Designing a small helical binder for a ferredoxin-type protein

How can a small protein grip a surface that mixes oily side chains with charged groups and exposed backbone? Covering the oily parts is favourable, but polar groups that lose their water need new partners. That is the problem posed by this site on a 4Fe-4S ferredoxin-type domain-containing protein from Eubacteriales. All structures here are computer models, and every binding outcome is a prediction drawn from them, not a measurement.

Target sequence: MQDYIFATITGQVVFDYERCRQCEGKPCVASCPAGVLKLEGDVPVLAMDAEQVRKGKCTECLACELECHFQGAGGLKIELPIPGLDALMGVK

Starting binder, with 65 residues and three helices: GNSFEEAKDRAAEIYAKNAVVSKKLGYSLEQRLEFVDIKTSEWPEELKEAVFDFARETFRRIKNQ

Co-folded model of the target and the binder:
Amino acid sequence: MQDYIFATITGQVVFDYERCRQCEGKPCVASCPAGVLKLEGDVPVLAMDAEQVRKGKCTECLACELECHFQGAGGLKIELPIPGLDALMGVK
Amino acid sequence: GNSFEEAKDRAAEIYAKNAVVSKKLGYSLEQRLEFVDIKTSEWPEELKEAVFDFARETFRRIKNQ
């Protein structure tokens, strides 16, 4: 279930809060070099204005998803568009 | 347009940046490639192979420099 989404320069970060509530360490928060995430209760949220993040505070480095996958509960996914990929897969 | 080259160049940019952070976080080459595999799971095989080759070379270079 997708409960929280924020835009980045080219794409978006999507949170499944059911999974995030099961995550003990919330490693996504500490992983971010720019500090764009914080804890609000038992789930991650933006630590700064969404417009700052959309305009480039998030550098799309995938650190938070990486940590979420290996050390967390897998509730964070980053979706970045890949130009030309749809044509290669036969999707418009 | 050259859709393969566009996709490869963008993916290479993404995973080069990710290689820097994954090294800082202490992940092995095997863990790095597992993550790339998950992110590219539905991609055409030729493109996936090119991205894997790039990720492997980038991670090795960062570790040794």

Each step edits the template, meaning the best binder so far. Residues belong to the binder unless marked as the target's.

1. Lys17, in the first helix, hydrogen-bonds to the backbone of target Thr59 and rests against target Cys61, while loop residue Glu42 grazes target Met89. How does binding shift, if at all, with Lys17→His and Glu42→Leu? It is not predicted to shift appreciably, so the template stays. His17 touches both of lysine's partners without the hydrogen bond, which suggests that bond is dispensable. Leu42 remains peripheral.

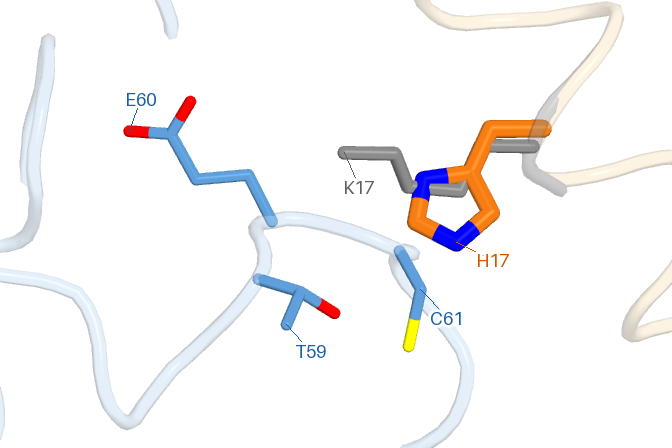
Lys17→His beside target Thr59, Glu60 and Cys61, with the old side chain gray, the new one orange and target residues blue. Here and below, any dashes link polar atoms that lie close in one sampled model; some don't hold up in repeat predictions, and the text doesn't count them.

2. Ile38, in the second helix, lies against target His69. Does Ile38→Gln impair binding? No, predicted binding is left intact, and the edit is not kept. Glutamine hydrogen-bonds to the same histidine, apparently a fair exchange for the nonpolar contact.

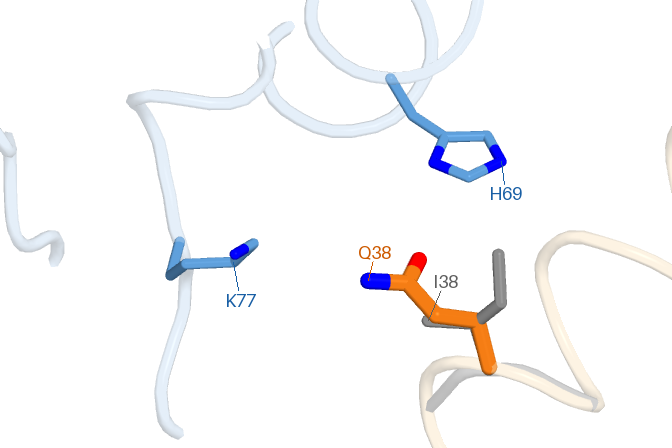
Ile38→Gln with target His69 and Lys77.

3. Phe35, in the second helix, covers target Leu62, Glu65 and Leu66, and Glu42 skims target Met89. How would you characterise the effect of Phe35→Val with Glu42→Asn? Unfavourable: predicted binding suffers, and both are discarded. Val35 touches target Leu66 and Phe70 but misses Leu62 and Glu65, while Asn42 settles against target Met89. Ile38 also loses target His69. Valine is probably too small, although the two edits cannot be separated.

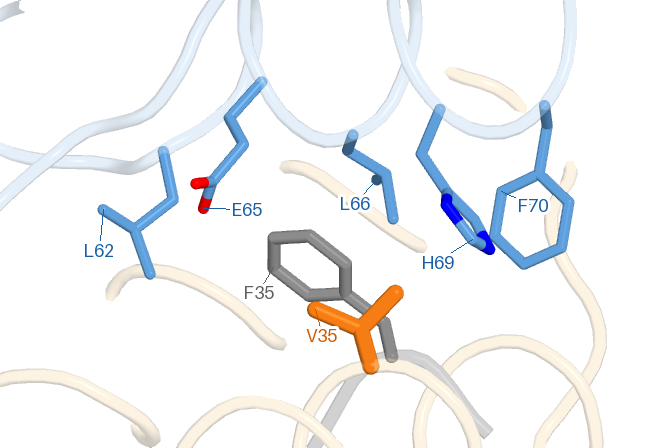
Phe35→Val among target Leu62, Glu65, Leu66, His69 and Phe70.

4. Ile38 meets target His69, and Glu42 hardly reaches target Met89. Is the variant with Ile38→Leu and Glu42→Asp a poorer binder than the template? No, it is predicted to be equivalent, and the template stands. Both conservative replacements reproduce the old contacts.

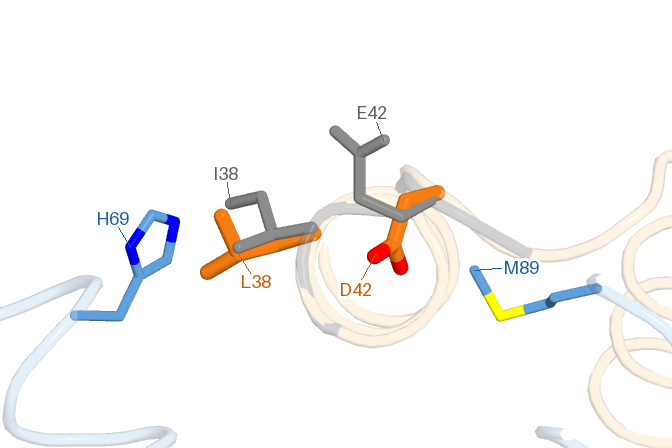
Ile38→Leu and Glu42→Asp with target His69 and Met89.

5. Lys23, in the first helix, has no lasting target contact. Lys39, in the second, lies along target Glu65, forms a salt bridge with it and hydrogen-bonds to the backbone of target Ile78. Which way does binding move, if at all, with Lys23→Val and Lys39→Arg? The prediction moves upward, and both edits enter the template. Val23 stays off the interface, while Arg39 keeps lysine's interactions and adds target Leu62. That leucine also gains Asn18 but loses Ile14 and Tyr15, and Glu6 leaves target Pro83. Arginine's broad, flat tip may suit this mixed surface, but neither edit is tested alone.

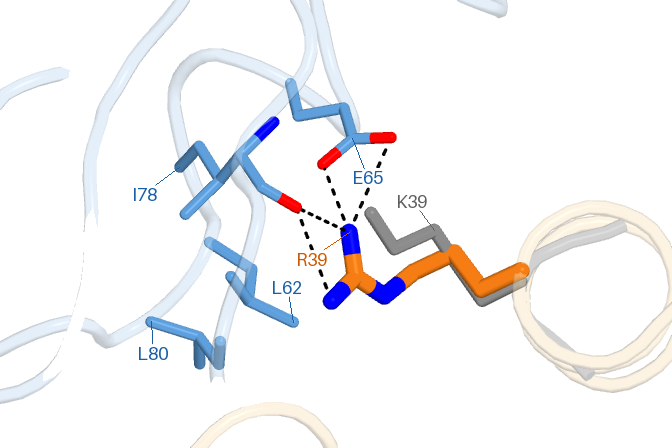
Lys39→Arg with target Leu62, Glu65, Ile78 and Leu80.

6. Phe54 and Lys63 sit in the third helix, with no steady hold on the target. Do Phe54→Ile and Lys63→Met impair binding? No, modelled binding is essentially unchanged, and neither is adopted. The replacements also stay clear of the target, which probably explains the indifference.

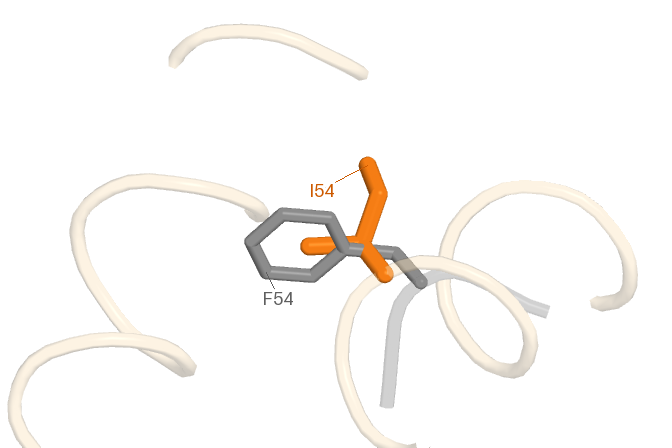
Phe54→Ile, with no target residue near enough to draw.

7. Ser3, early in the first helix, touches target Gly84 and Leu88, whereas Thr58, in the third, has no regular partner on the target. What is the effect of Ser3→Ala with Thr58→Glu? Neutral: predicted binding is unaltered, as is the template. Ala3 keeps both contacts, so serine's hydroxyl seems unnecessary. Glu58 finds no partner, and Ile14 regains target Leu62.

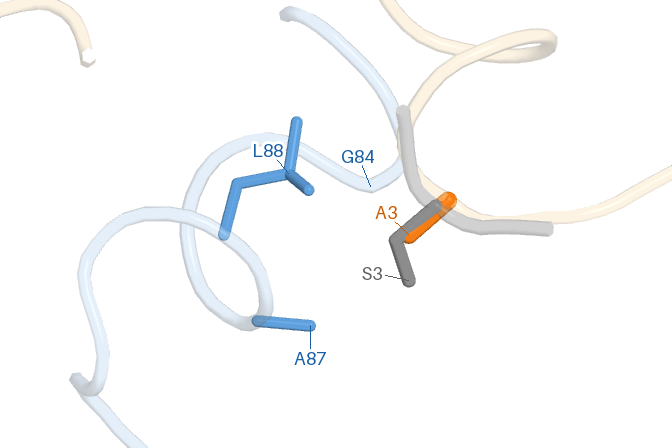
Ser3→Ala with target Gly84, Ala87 and Leu88.

8. Tyr27, in the loop after the first helix, lies on target Leu66, Glu67 and Phe70 and hydrogen-bonds to that glutamate. Arg39 engages target Leu62, Glu65 and the Ile78 backbone. Do Tyr27→Leu and Arg39→Met make a poorer binder? Yes, a far poorer one by prediction, so both are dropped. Leu27 loses target Glu67, and Met39 merely rests on target Glu65, without the salt bridge or backbone bond. A few new contacts elsewhere do not compensate. Depriving two glutamates of polar partners is the likely cost, though each edit's share is unknown.

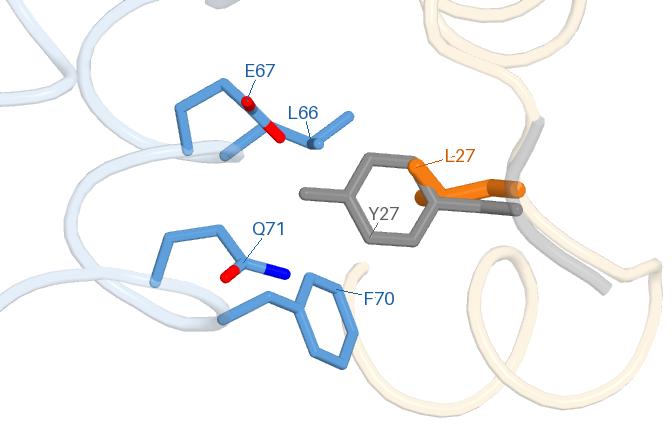
Tyr27→Leu with target Leu66, Glu67, Phe70 and Gln71.

9. Glu34, in the second helix, hydrogen-bonds to target His69 and leans on target Phe70. Can you tell how binding shifts, if at all, with Glu34→Ile? It shifts sharply downward in the prediction, and the template keeps glutamate. No reliable bound arrangement emerges, so there are no new contacts to read. A branched, nonpolar side chain may fit this edge poorly.

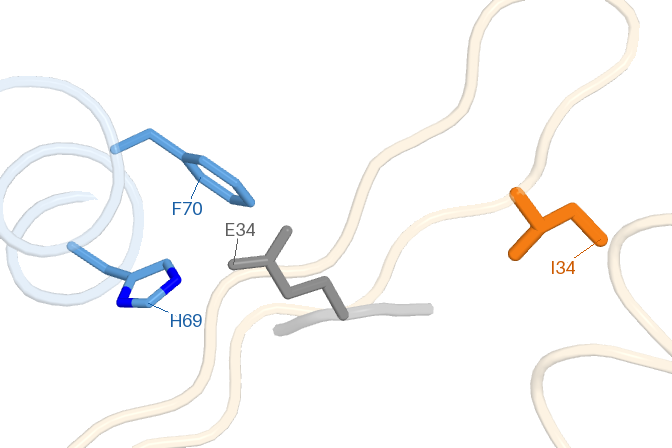
Glu34→Ile, overlaid on the template's pose, near target His69 and Phe70.

10. Ser3 touches target Gly84 and Leu88, and Lys63 lies off the interface. Does Ser3→Ala with Lys63→Met impair binding? No, binding is expected to hold, and the template is unchanged. Ala3 preserves serine's contacts, Met63 makes none, and Ile14 returns to target Leu62. Both positions again look tolerant.

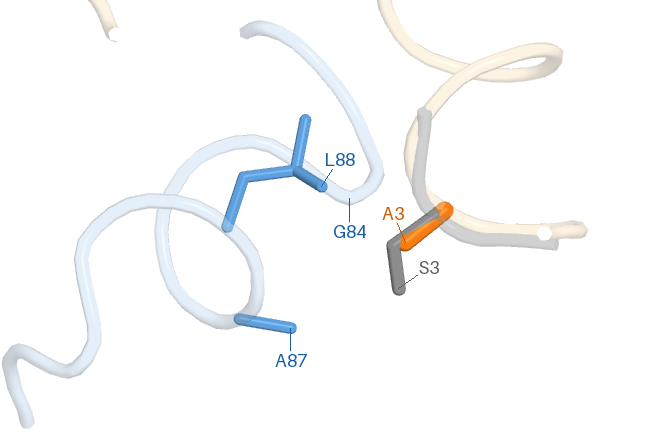
Ser3→Ala beside target Gly84, Ala87 and Leu88.

11. Ser22, in the first helix, brushes target Leu66, while Phe35 spans target Leu62, Glu65 and Leu66. How would you describe the effect of Ser22→Phe with Phe35→Leu? Strongly unfavourable: computed binding suffers greatly, and the pair is set aside. Phe22 presses on target Leu66, and Leu35 trades target Leu62 and Glu65 for His69 and Phe70. Tyr27 gains a hydrogen bond to target Gln71, but Ile38 and Arg39 lose their packing on target His69 and Glu65, respectively. Added bulk at 22, lost bulk at 35, or both may unsettle the second helix.

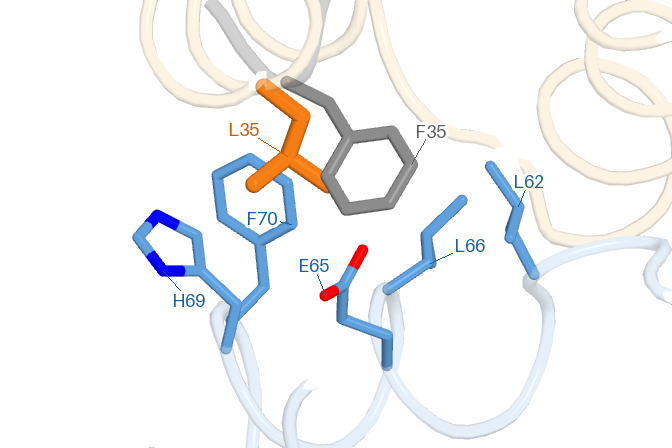
Phe35→Leu among target Leu62, Glu65, Leu66, His69 and Phe70.

12. Arg32 lies in the second helix without any steady target contact. Is the Arg32→Thr variant a poorer binder than the template? No, it is predicted to be better, and it becomes the template. Thr32 does not engage the target either. Ile14 and Tyr15 regain target Leu62 and Glu6 regains target Pro83, while Arg10 loses target Ile82. The effect is presumably indirect, perhaps through how the helices settle, and the contacts do not establish its cause.

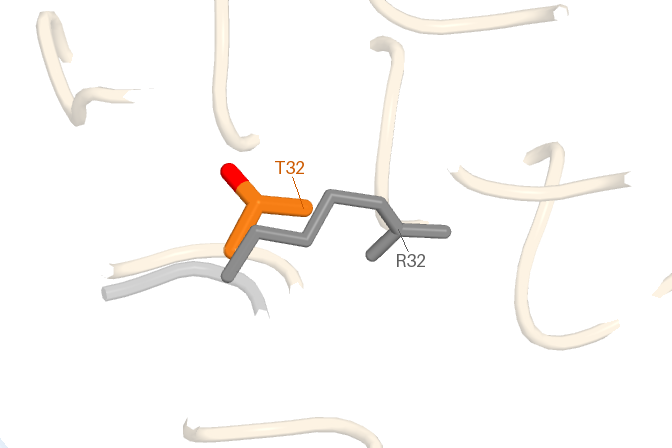
Arg32→Thr, with no target residue close enough to show.

13. Ser3 meets target Gly84 and Leu88, while Lys17 bonds to the backbone of target Thr59 and touches target Cys61. Does binding shift with Ser3→Ala and Lys17→Arg? Not appreciably in the model, so neither is carried forward. Both new side chains repeat the old contacts, and arginine seems to offer nothing here that lysine lacks.

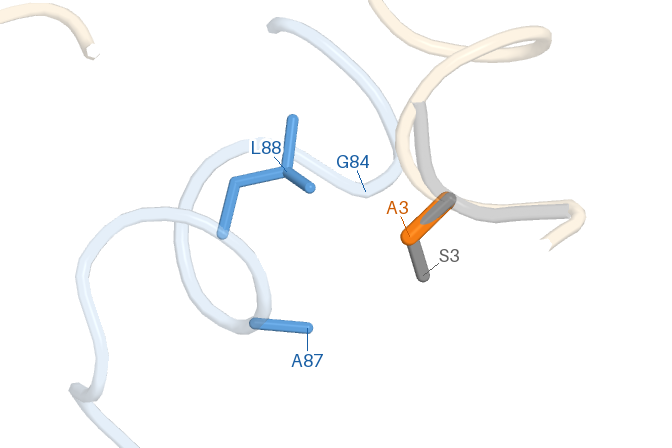
Ser3→Ala near target Gly84, Ala87 and Leu88.

14. Phe4, in the first helix, rests on target Leu88, and Phe35 now reaches target His69 as well as Leu62, Glu65 and Leu66. Do Phe4→Tyr and Phe35→Leu impair binding? Yes, predicted binding is impaired, and the template stays. Tyr4 keeps its contact, but Leu35 holds only target Glu65 and Leu66, and Ile38 slips off target His69. Position 35 is the likelier cause, since valine and leucine consistently fail to reach target Leu62, though always alongside another edit.

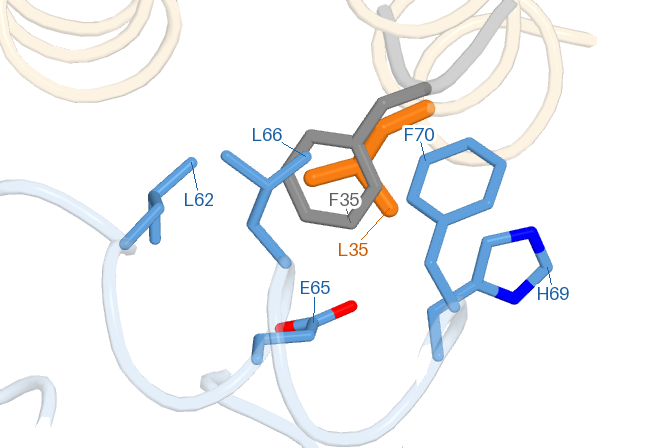
Phe35→Leu with target Leu62, Glu65, Leu66, His69 and Phe70.

15. Arg10, in the first helix, forms a salt bridge with target Glu60, hydrogen-bonds to target Thr10 and lies against target Pro83. What is the effect of Arg10→Leu? Unfavourable: modelled binding suffers, so arginine remains. Leucine touches target Ile82 and Pro83 but can make neither polar interaction. Nonpolar contact apparently cannot replace them.

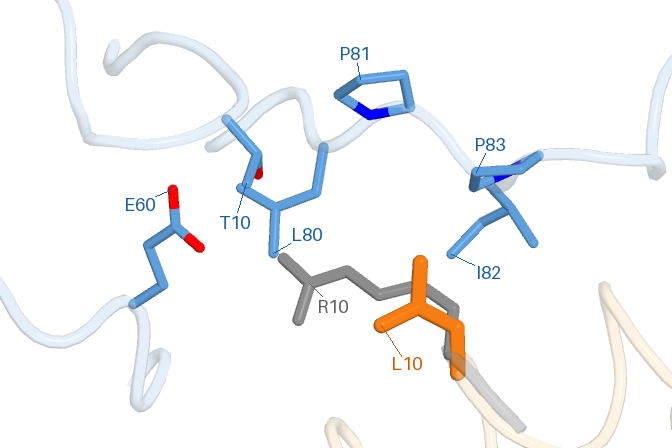
Arg10→Leu with target Thr10, Glu60, Ile82 and Pro83.

16. Ala11, in the first helix, just reaches target Ile82, and Phe35 covers target Leu62, Glu65, Leu66 and His69. Do Ala11→Val and Phe35→Asp give a poorer binder? Yes, a much poorer one is predicted, and both are rejected. The model finds no trustworthy way to dock this variant. Aspartate would put negative charge among the target's leucines and beside its Glu65, a plausible penalty, though crowding by Val11 could contribute.

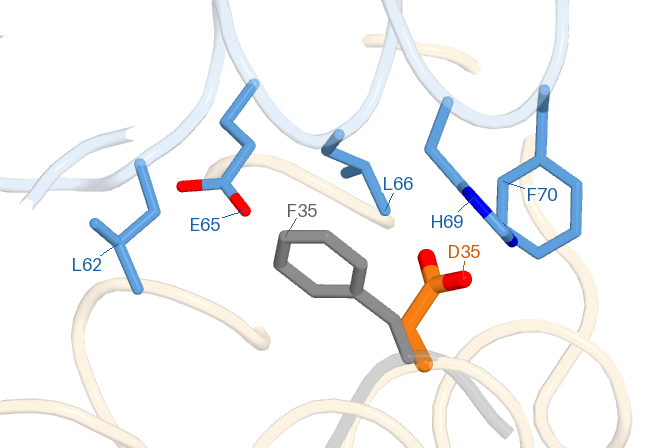
Phe35→Asp, superimposed on the template's pose, among target Leu62, Glu65, Leu66, His69 and Phe70.

17. Gly1, at the binder's tip, has no persistent target contact. How does binding shift, if at all, with Gly1→Ser? The prediction stays level, and the template is retained. Serine only grazes target Leu88, probably too lightly to matter.

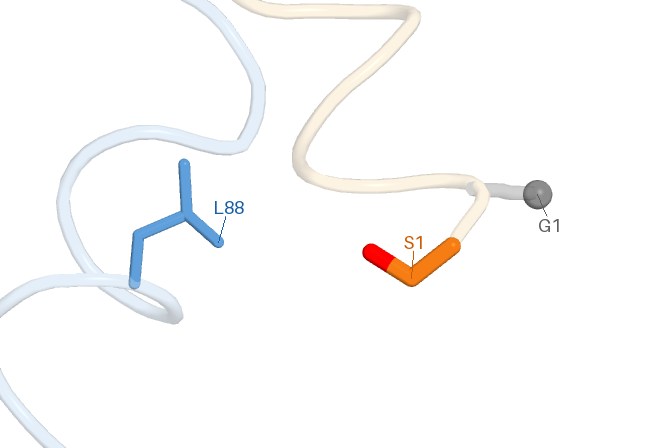
Gly1→Ser near target Leu88, with the earlier binder overlaid on the new pose.

The best design is the template from step 12, carrying Lys23→Val, Arg32→Thr and Lys39→Arg. It is predicted to bind far better than the starting binder, with a confidently modelled interface.

Final binder: GNSFEEAKDRAAEIYAKNAVVSVKLGYSLEQTLEFVDIRTSEWPEELKEAVFDFARETFRRIKNQ

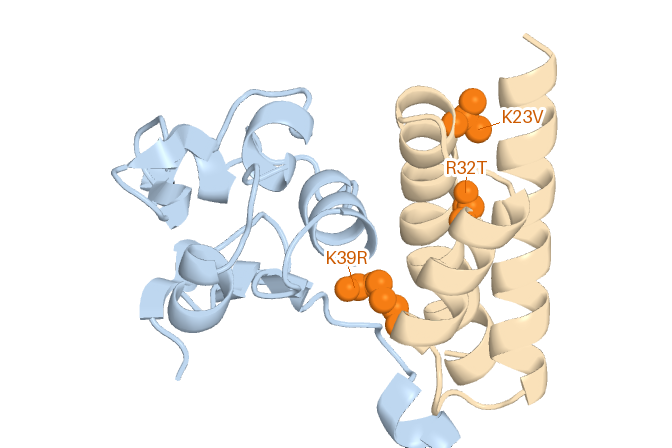
The final complex, with the target pale blue, the binder pale orange and side chains that differ from the start as orange spheres.

So what does this target want? The predictions favour a large aromatic side chain at binder position 35, over target Leu62 and Leu66, with polar partners for the surrounding glutamates: Arg10 for target Glu60, Arg39 for target Glu65 and Tyr27 for target Glu67. The evidence for Arg10 is direct, while that for positions 27, 35 and 39 comes from paired edits. Glu34 is favoured over isoleucine, although the final model shows it only against target Phe70, without the hydrogen bond to target His69. Phe4, Ile14, Tyr15, Trp43 and Pro44 supply further nonpolar contact, and Ala7 and Asn18 bond to the target's backbone, though their importance is largely untested.

Positions 1, 3, 17, 38 and 42 appear tolerant, as do the sites tried in the third helix, while Thr32 suggests that a residue off the interface can still matter. The predictions argue against shrinking or charging position 35, and against purely nonpolar replacements at 10, at 34, or at 27 and 39 together.